# Nanobody design against a helix-turn-helix protein

The target is a helix-turn-helix protein, possibly one domain of a longer chain, and the binder is a nanobody (VHH).

Target sequence: MTPANRRSADASVIAAIHHPLRRRLIDLLGVDGPATASRLAEATGELVGNVSHHLKVLAAAGVIEEAPELAKNRRERWWRAAKASYSWSIADAEGDPAGELVAATAEEANLAHHEAKVRQWFDRRREYGEPWLRAAFSTESWVTLTPERLEELGTRMGELIQEYVDNPSDGDDARTVFVFAHAVPARP

Starting nanobody: QVQLVESGGALVQPGGSLRLSCAASGFTVRINTMRWYRQAPGKEREWVAGIYATGSRTKYEDSVKGRFTISRDDARNTVYLQMNSLKPEDTAVYYCAKVRYGWIGPYVDYWGQGTQVTVSS

Computed backbone of the complex, before any changes:
Amino acid sequence: MTPANRRSADASVIAAIHHPLRRRLIDLLGVDGPATASRLAEATGELVGNVSHHLKVLAAAGVIEEAPELAKNRRERWWRAAKASYSWSIADAEGDPAGELVAATAEEANLAHHEAKVRQWFDRRREYGEPWLRAAFSTESWVTLTPERLEELGTRMGELIQEYVDNPSDGDDARTVFVFAHAVPARP
Amino acid sequence: QVQLVESGGALVQPGGSLRLSCAASGFTVRINTMRWYRQAPGKEREWVAGIYATGSRTKYEDSVKGRFTISRDDARNTVYLQMNSLKPEDTAVYYCAKVRYGWIGPYVDYWGQGTQVTVSS
């Protein structure tokens, strides 16, 4: 007899995910699919040796895995995001002071990452042109919800976003778009 | 406390049918993404089927399409997996899962304890 289990990442896994270069590597593998360290180094502007090191840290944390079946020869190492069937979680610590500090640090880093993408857009939006200036958006509302209703909102937003993730646009004018949402209790 | 309790696993002959149940407590199934996974001996746990909160949409892994149907009963707060035309390859422990949309896409928030399905002549 076993109650429902919740999987949570330990502090070392959370730290592995929230390093700036490692976050970029995770994002690139998710967006572009499997890749070699050389291709990832080219995409990031980093040295291959540095990229290879960080890929190994991510693999040790179980976030990515090798894809040897894609290698054309023994010198070529391919990497991919781990399968989504046991997706990673950055869980809040549950009564562990050290774990609470790590989780709080990760939450701050995550917020900074989201802000950085919006600021990147502010700095570069003229490079994208008029249709993108009109399509990009931000929205906000004050809503009154119970915890259950907030959970429902989060689920429906996640399902909606996932539909676009699963059905990407193709064509010369398609661009990668970063989408995030935060909904938290707050006071005006 | 969140609990997911699977039942209905059994030994069945090839071509037979089973219905698995997942009784949930501590949260409302209707407003959550729910999934079934399975794990054969010596293999990694794999996704089988999902039912979404929005529109009660369903999705299936290719090898079970047309044979398996995920559904839910909102009044009983229970998710089902109807399995027809069972094959020996379907032998596995089947797990019910509650999904959460988190920092890097969706992940399993809570797992059930699992129920054994064995398809053998």

The site spans an acidic helical face from E148 to E163, a loop from K83 to S89, and loop and helix residues near the target's N-terminus. Numbering is sequential along each chain and follows no antibody scheme.

All structures and binding effects here are computed rather than measured. Each variant is built on and compared with the reference, the best design so far, which is initially the starting nanobody.

## 1. Position 107

Y to L at position 107, in CDR3, leaves predicted binding about the same. The tyrosine lies against target S87 and S89, while leucine contacts S85, Y86 and S87 of the same loop. Binder K59 loses its salt bridge to target D166. The reference stays.

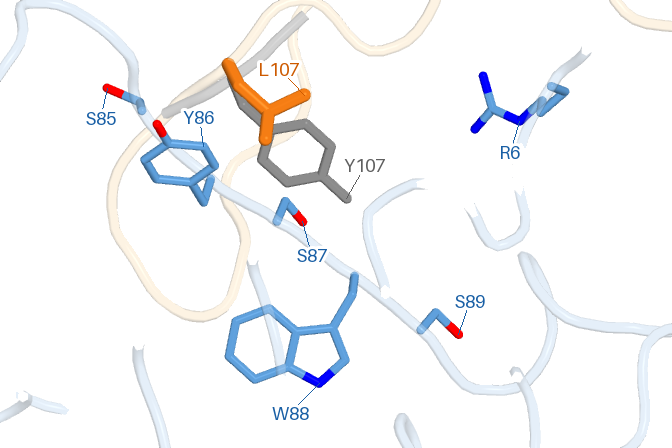
Y to L at position 107, with the old side chain gray, the new one orange, and target R6 and S85 to S89 blue. Here and below, any dashes link polar atoms that lie close in one sampled model; some don't hold up in repeat predictions, and the text doesn't count them.

## 2. Position 101

With Y to K at position 101, in CDR3, the nanobody is expected to be a much weaker binder. The tyrosine covers target T155, G158 and E159, where glycine leaves room for a ring on the helix. A flexible lysine probably cannot replace that flat surface, though the variant cannot be placed reliably. It is dropped.

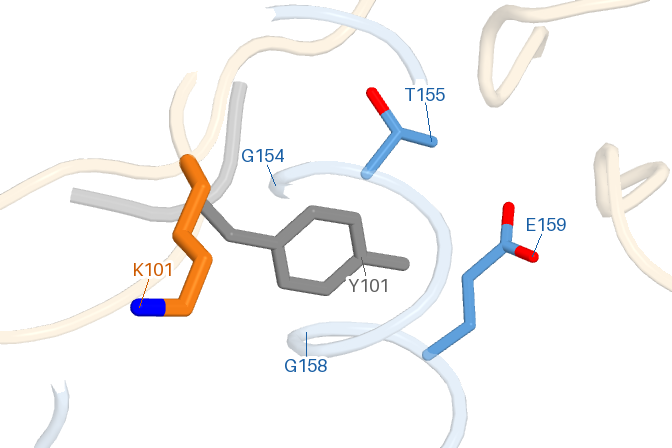
Y to K at position 101, beside target T155, G158 and E159.

## 3. Positions 107 and 110

Pairing Y to Q at position 107 with Y to R at position 110, both in CDR3, makes little difference to predicted binding. Glutamine trades packing on target S87 and S89 for contact with Y86 and a hydrogen bond to its backbone. Arginine gives up the tyrosine's contacts with target A4 and R6.

Binder I31, N32 and R100 gain polar contacts, perhaps offsetting the lost salt bridge from binder D109 to target R6. The reference stays.

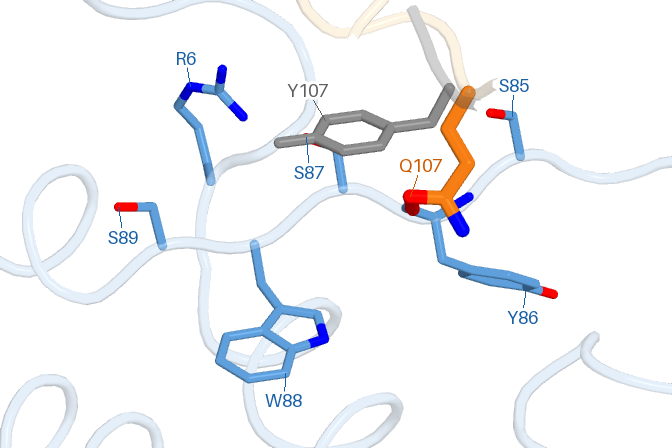
Y to Q at position 107, with target R6 and S85 to S89.

## 4. Positions 104 and 110

A variant with I to P at position 104 and Y to R at position 110, both in CDR3, is predicted to bind more tightly. The isoleucine grazes target I17 and the proline grazes Y86, while arginine again loses the packing on target A4 and R6.

The nanobody shifts, and its I31 backbone and N32 gain hydrogen bonds to target T155 and E151, respectively. Binder R35 meets target P3, and binder K59 loses its salt bridge. Proline may reshape the loop, but neither mutation is tested alone. Both enter the reference.

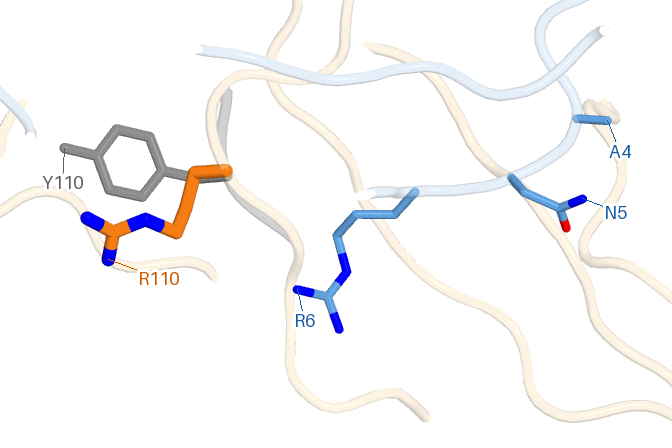
Y to R at position 110, near target A4, N5 and R6.

## 5. Positions 33 and 98

T to Y at position 33, in CDR1, together with K to S at position 98, in CDR3, makes predicted binding far weaker. In the reference, T33 hydrogen-bonds to target E159 and K98 forms a salt bridge with target E151. The variant yields no trustworthy structure to show which change matters, and it is dropped.

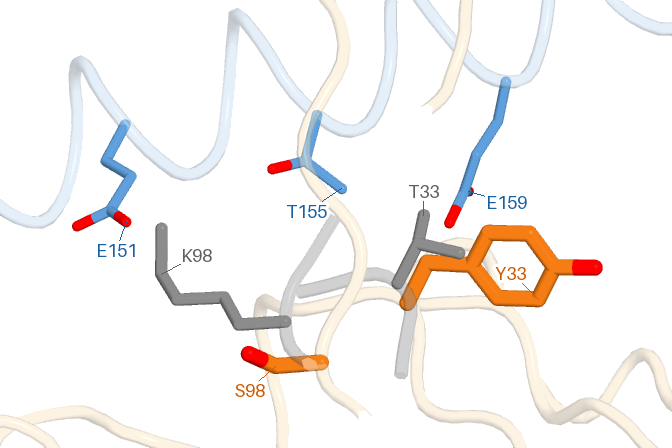
T to Y at position 33 and K to S at position 98, with target E151, T155 and E159.

## 6. Position 33

T to Y at position 33 alone is also expected to give a much weaker binder. Again no reliable complex emerges. Threonine joins binder A53 and T54 in hydrogen-bonding to target E159, and a bulky ring probably crowds this cluster. The mutation is dropped, and the separate effect of serine at position 98 remains unknown.

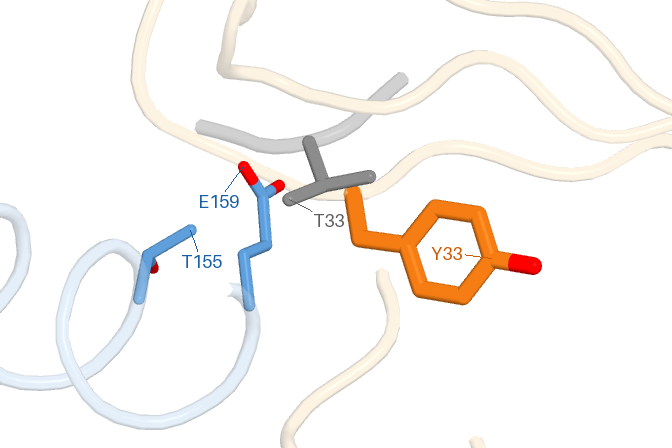
T to Y at position 33, beside target T155 and E159.

## 7. Positions 32 and 101

With N to D at position 32, in CDR1, and Y to W at position 101, the nanobody is predicted to bind far more weakly. Its placement is uncertain. Aspartate would put a negative charge where asparagine hydrogen-bonds to target E151, and tryptophan may fit the tyrosine's spot over target G158 poorly. Either could contribute, and neither is kept.

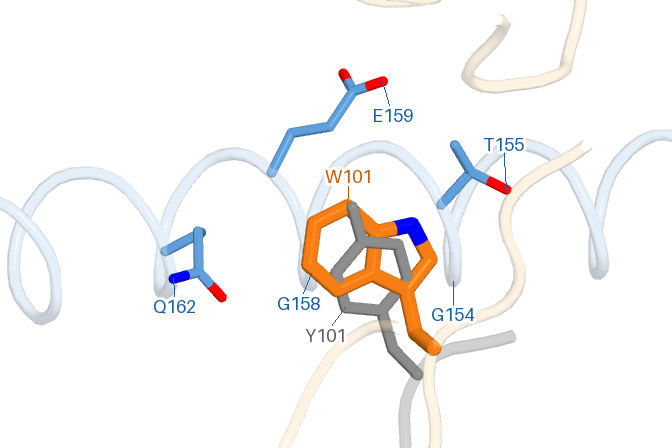
Y to W at position 101, with target T155, G158, E159 and Q162.

## 8. Position 105

After G to P at position 105, in CDR3, predicted binding is stronger. Neither residue holds a steady contact, but the nanobody repositions. The backbones of its V108 and D109 gain hydrogen bonds to target S87, and its R110 pairs with target D92, while binder R35, P106 and Y107 lose packing contacts.

Proline restricts a backbone that glycine leaves flexible, so it may hold CDR3 in a more suitable shape. This variant becomes the reference.

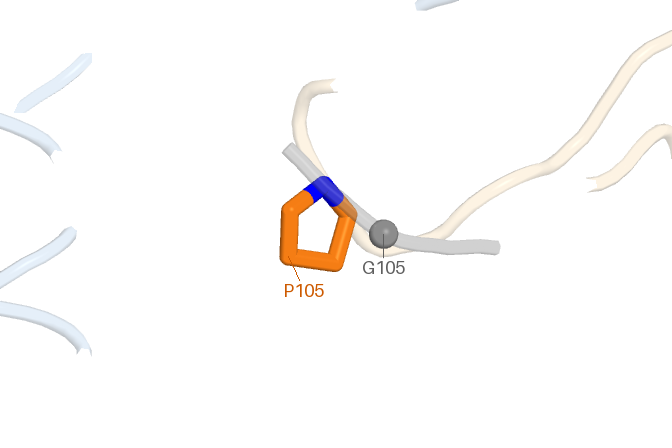
G to P at position 105, with no target residue close enough to draw.

## 9. Position 107

Y to Q at position 107, now on its own, is predicted to bind about as tightly as the reference. Tyrosine only brushes target Q162, and glutamine only brushes Y86 and S87, suggesting that this side chain contributes little. Binder Y101 exchanges target T155 for Q162, and the binder's P106 backbone bonds to target S85. The reference stays.

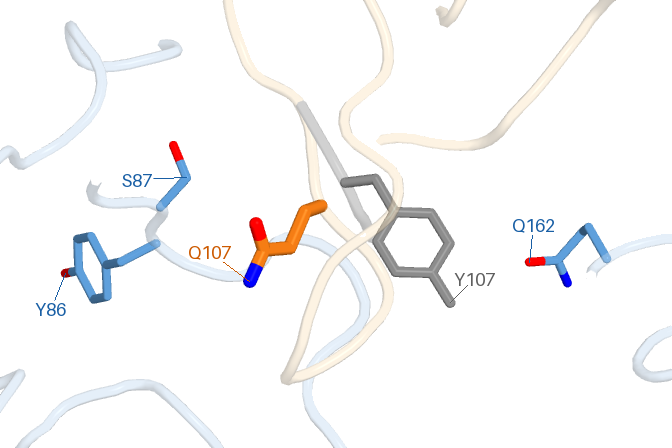
Y to Q at position 107, near target Y86, S87 and Q162.

## 10. Position 105

P to L at position 105 makes predicted binding much weaker. Leucine reaches target A4, but the nanobody moves. Its W103 loses packing on target H18 and a hydrogen bond to D27, and its V108 loses the backbone bond to target S87. Loop shape seems to matter more here than an added contact. Proline is retained.

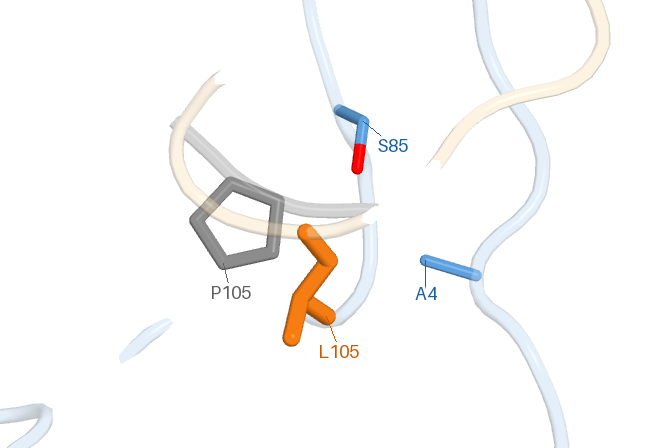
P to L at position 105, with target A4 and S85.

## 11. Position 101

With only Y to W at position 101, the nanobody is expected to be a weaker binder. Tryptophan keeps the contacts with target T155, G158 and E159 and adds Q162, so the contacts do not explain the decline. The larger ring may sit less comfortably on the helix. Tyrosine is retained.

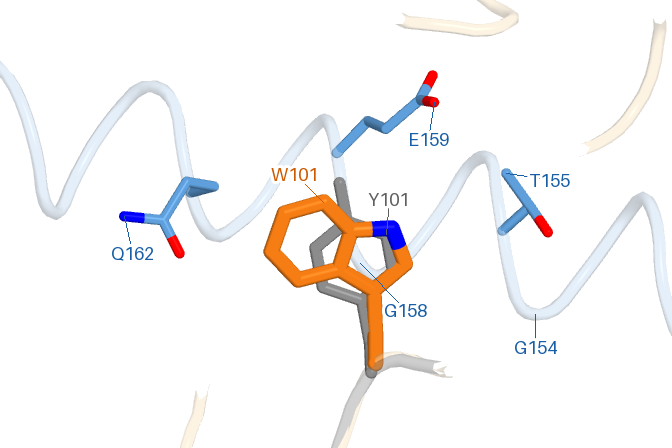
Y to W at position 101, against target T155, G158, E159 and Q162.

## 12. Position 103

The variant with W to D at position 103, in CDR3, is predicted to bind far more weakly. Tryptophan nestles among target I17, H18, R23 and I26 and hydrogen-bonds to D27. Aspartate instead bonds to target N110 and H114, and the shifted nanobody loses its backbone bonds to target S87. A small charged group probably cannot replace the ring's broad nonpolar surface. The reference stays.

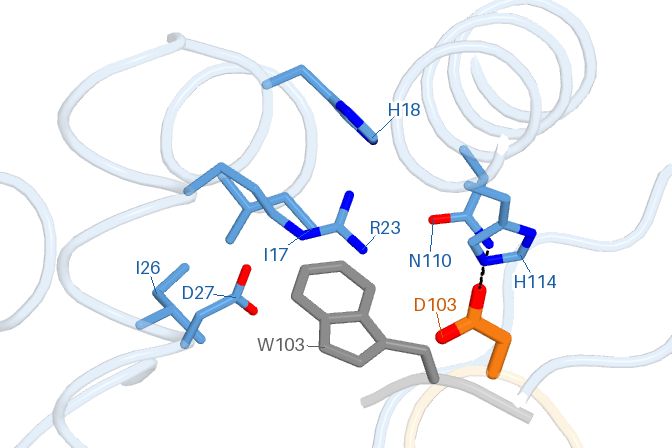
W to D at position 103, among target I17, H18, R23, I26, D27, N110 and H114.

## 13. Position 103

For W to R at position 103, predicted binding is again far weaker. Arginine loses the tryptophan's contacts and brings its positive charge near target R23. The nanobody moves, and despite new packing by its P106 and Y107, the backbone bonds to target S87 disappear. With either charge disfavored, the ring's packing is the likely requirement. Tryptophan is retained.

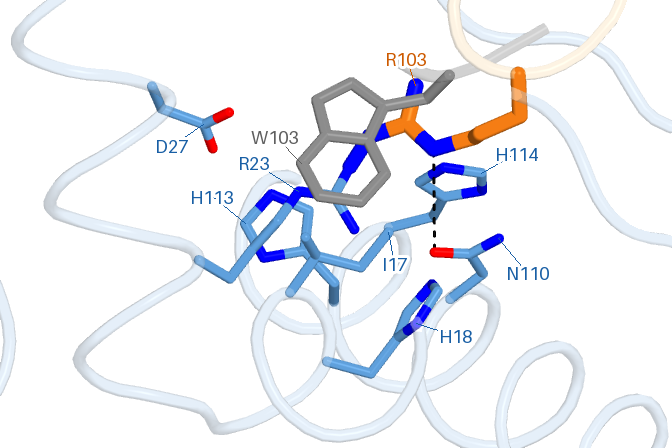
W to R at position 103, with target I17, H18, R23 and D27.

## 14. Position 53

A to N at position 53, in CDR2, leaves predicted binding essentially unchanged. Asparagine keeps alanine's backbone bond to target E159 and adds hydrogen bonds to E152 and R156, while binder D109 loses its backbone bond to target S87. The new bonds may only repay that loss and the cost of displacing water. The mutation is not kept.

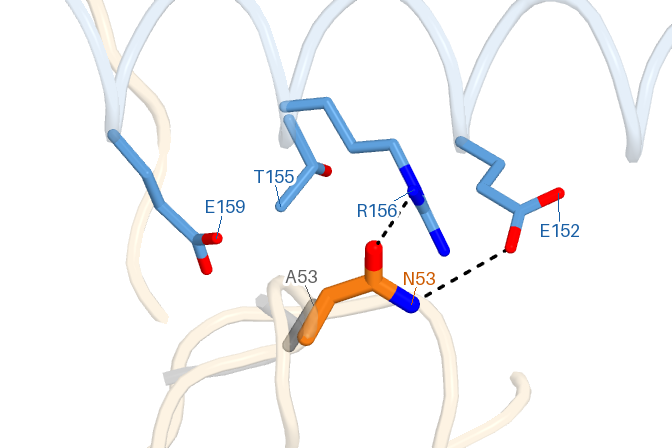
A to N at position 53, beside target E152, R156 and E159.

## 15. Position 108

With V to T at position 108, in CDR3, the nanobody is expected to be a comparable binder. Threonine loses valine's packing on target S85 but keeps the backbone bond to S87, which does not directly involve the side chain. The reference stays.

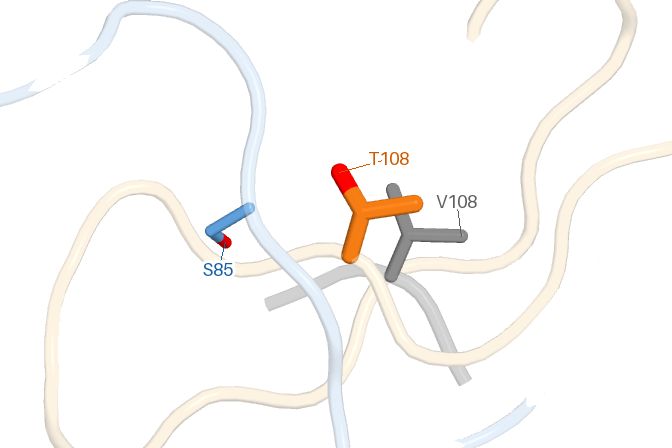
V to T at position 108, next to target S85.

## 16. Position 57

R to T at position 57, in CDR2, has little effect on predicted binding. The salt bridge to target E163 disappears, and threonine finds no lasting partner. Ion pairs exposed to water often contribute little, which may be the case here. Arginine is retained.

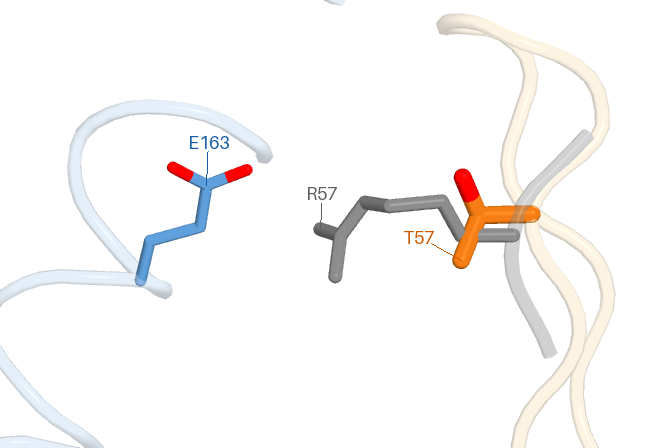
R to T at position 57, near target E163.

## 17. Position 55

With G to E at position 55, in CDR2, the nanobody is predicted to bind more tightly. Neither residue touches the target steadily. Binder I31 gains packing on target E151, and binder Y101 on target Q162, while binder K98 loses its salt bridge and V108 its backbone bond. These mixed changes offer no clear explanation, and the effect may be indirect. The mutation is kept.

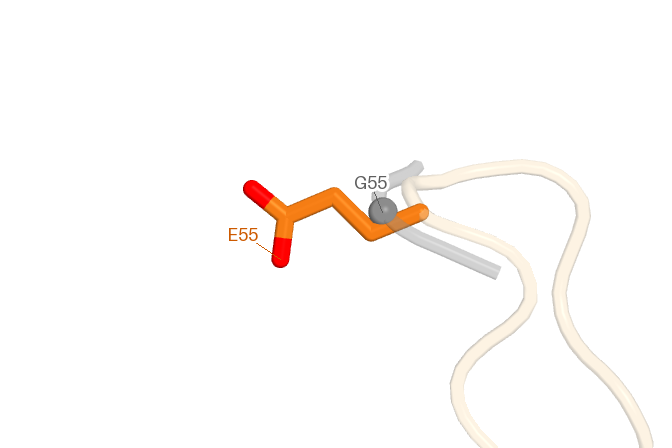
G to E at position 55, with no target residue close enough to draw.

## The best design

Variant 17 is the best overall. It carries G to E at position 55, I to P at position 104, G to P at position 105 and Y to R at position 110. It is expected to be a much stronger binder than the starting nanobody, although confidence in its modelled interface is moderate.

Final sequence: QVQLVESGGALVQPGGSLRLSCAASGFTVRINTMRWYRQAPGKEREWVAGIYATESRTKYEDSVKGRFTISRDDARNTVYLQMNSLKPEDTAVYYCAKVRYGWPPPYVDRWGQGTQVTVSS

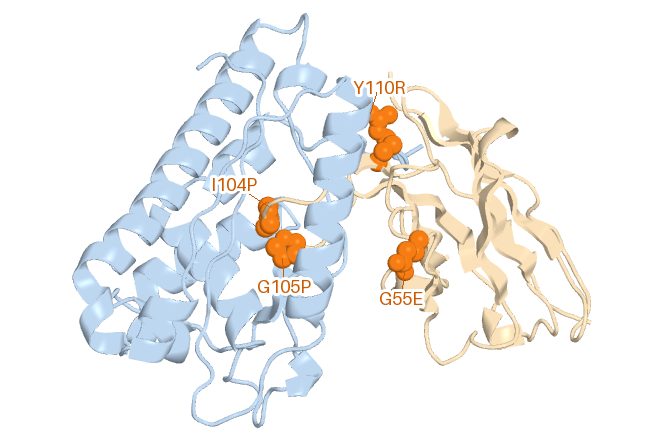
The final complex, with the target pale blue, the nanobody pale orange, and side chains that differ from the start as orange spheres.

## What this target wants from a binder

The predictions favor aromatic anchors in CDR3: tyrosine at position 101, lying over target G158, and tryptophan at position 103, among target I17, H18, R23 and I26. They also favor a small hydrogen-bonding residue at position 33, which joins binder A53 and T54 around target E159. Proline is preferred at position 105, apparently for loop shape, and glutamate over glycine at position 55, for unclear reasons. Binder P104 and R110 are supported only as a pair.

Binder positions 53, 57, 107 and 108 tolerate the substitutions tried. The predictions argue against charged replacements for either anchor, a larger ring at position 101, a bulky ring at position 33 and leucine at position 105.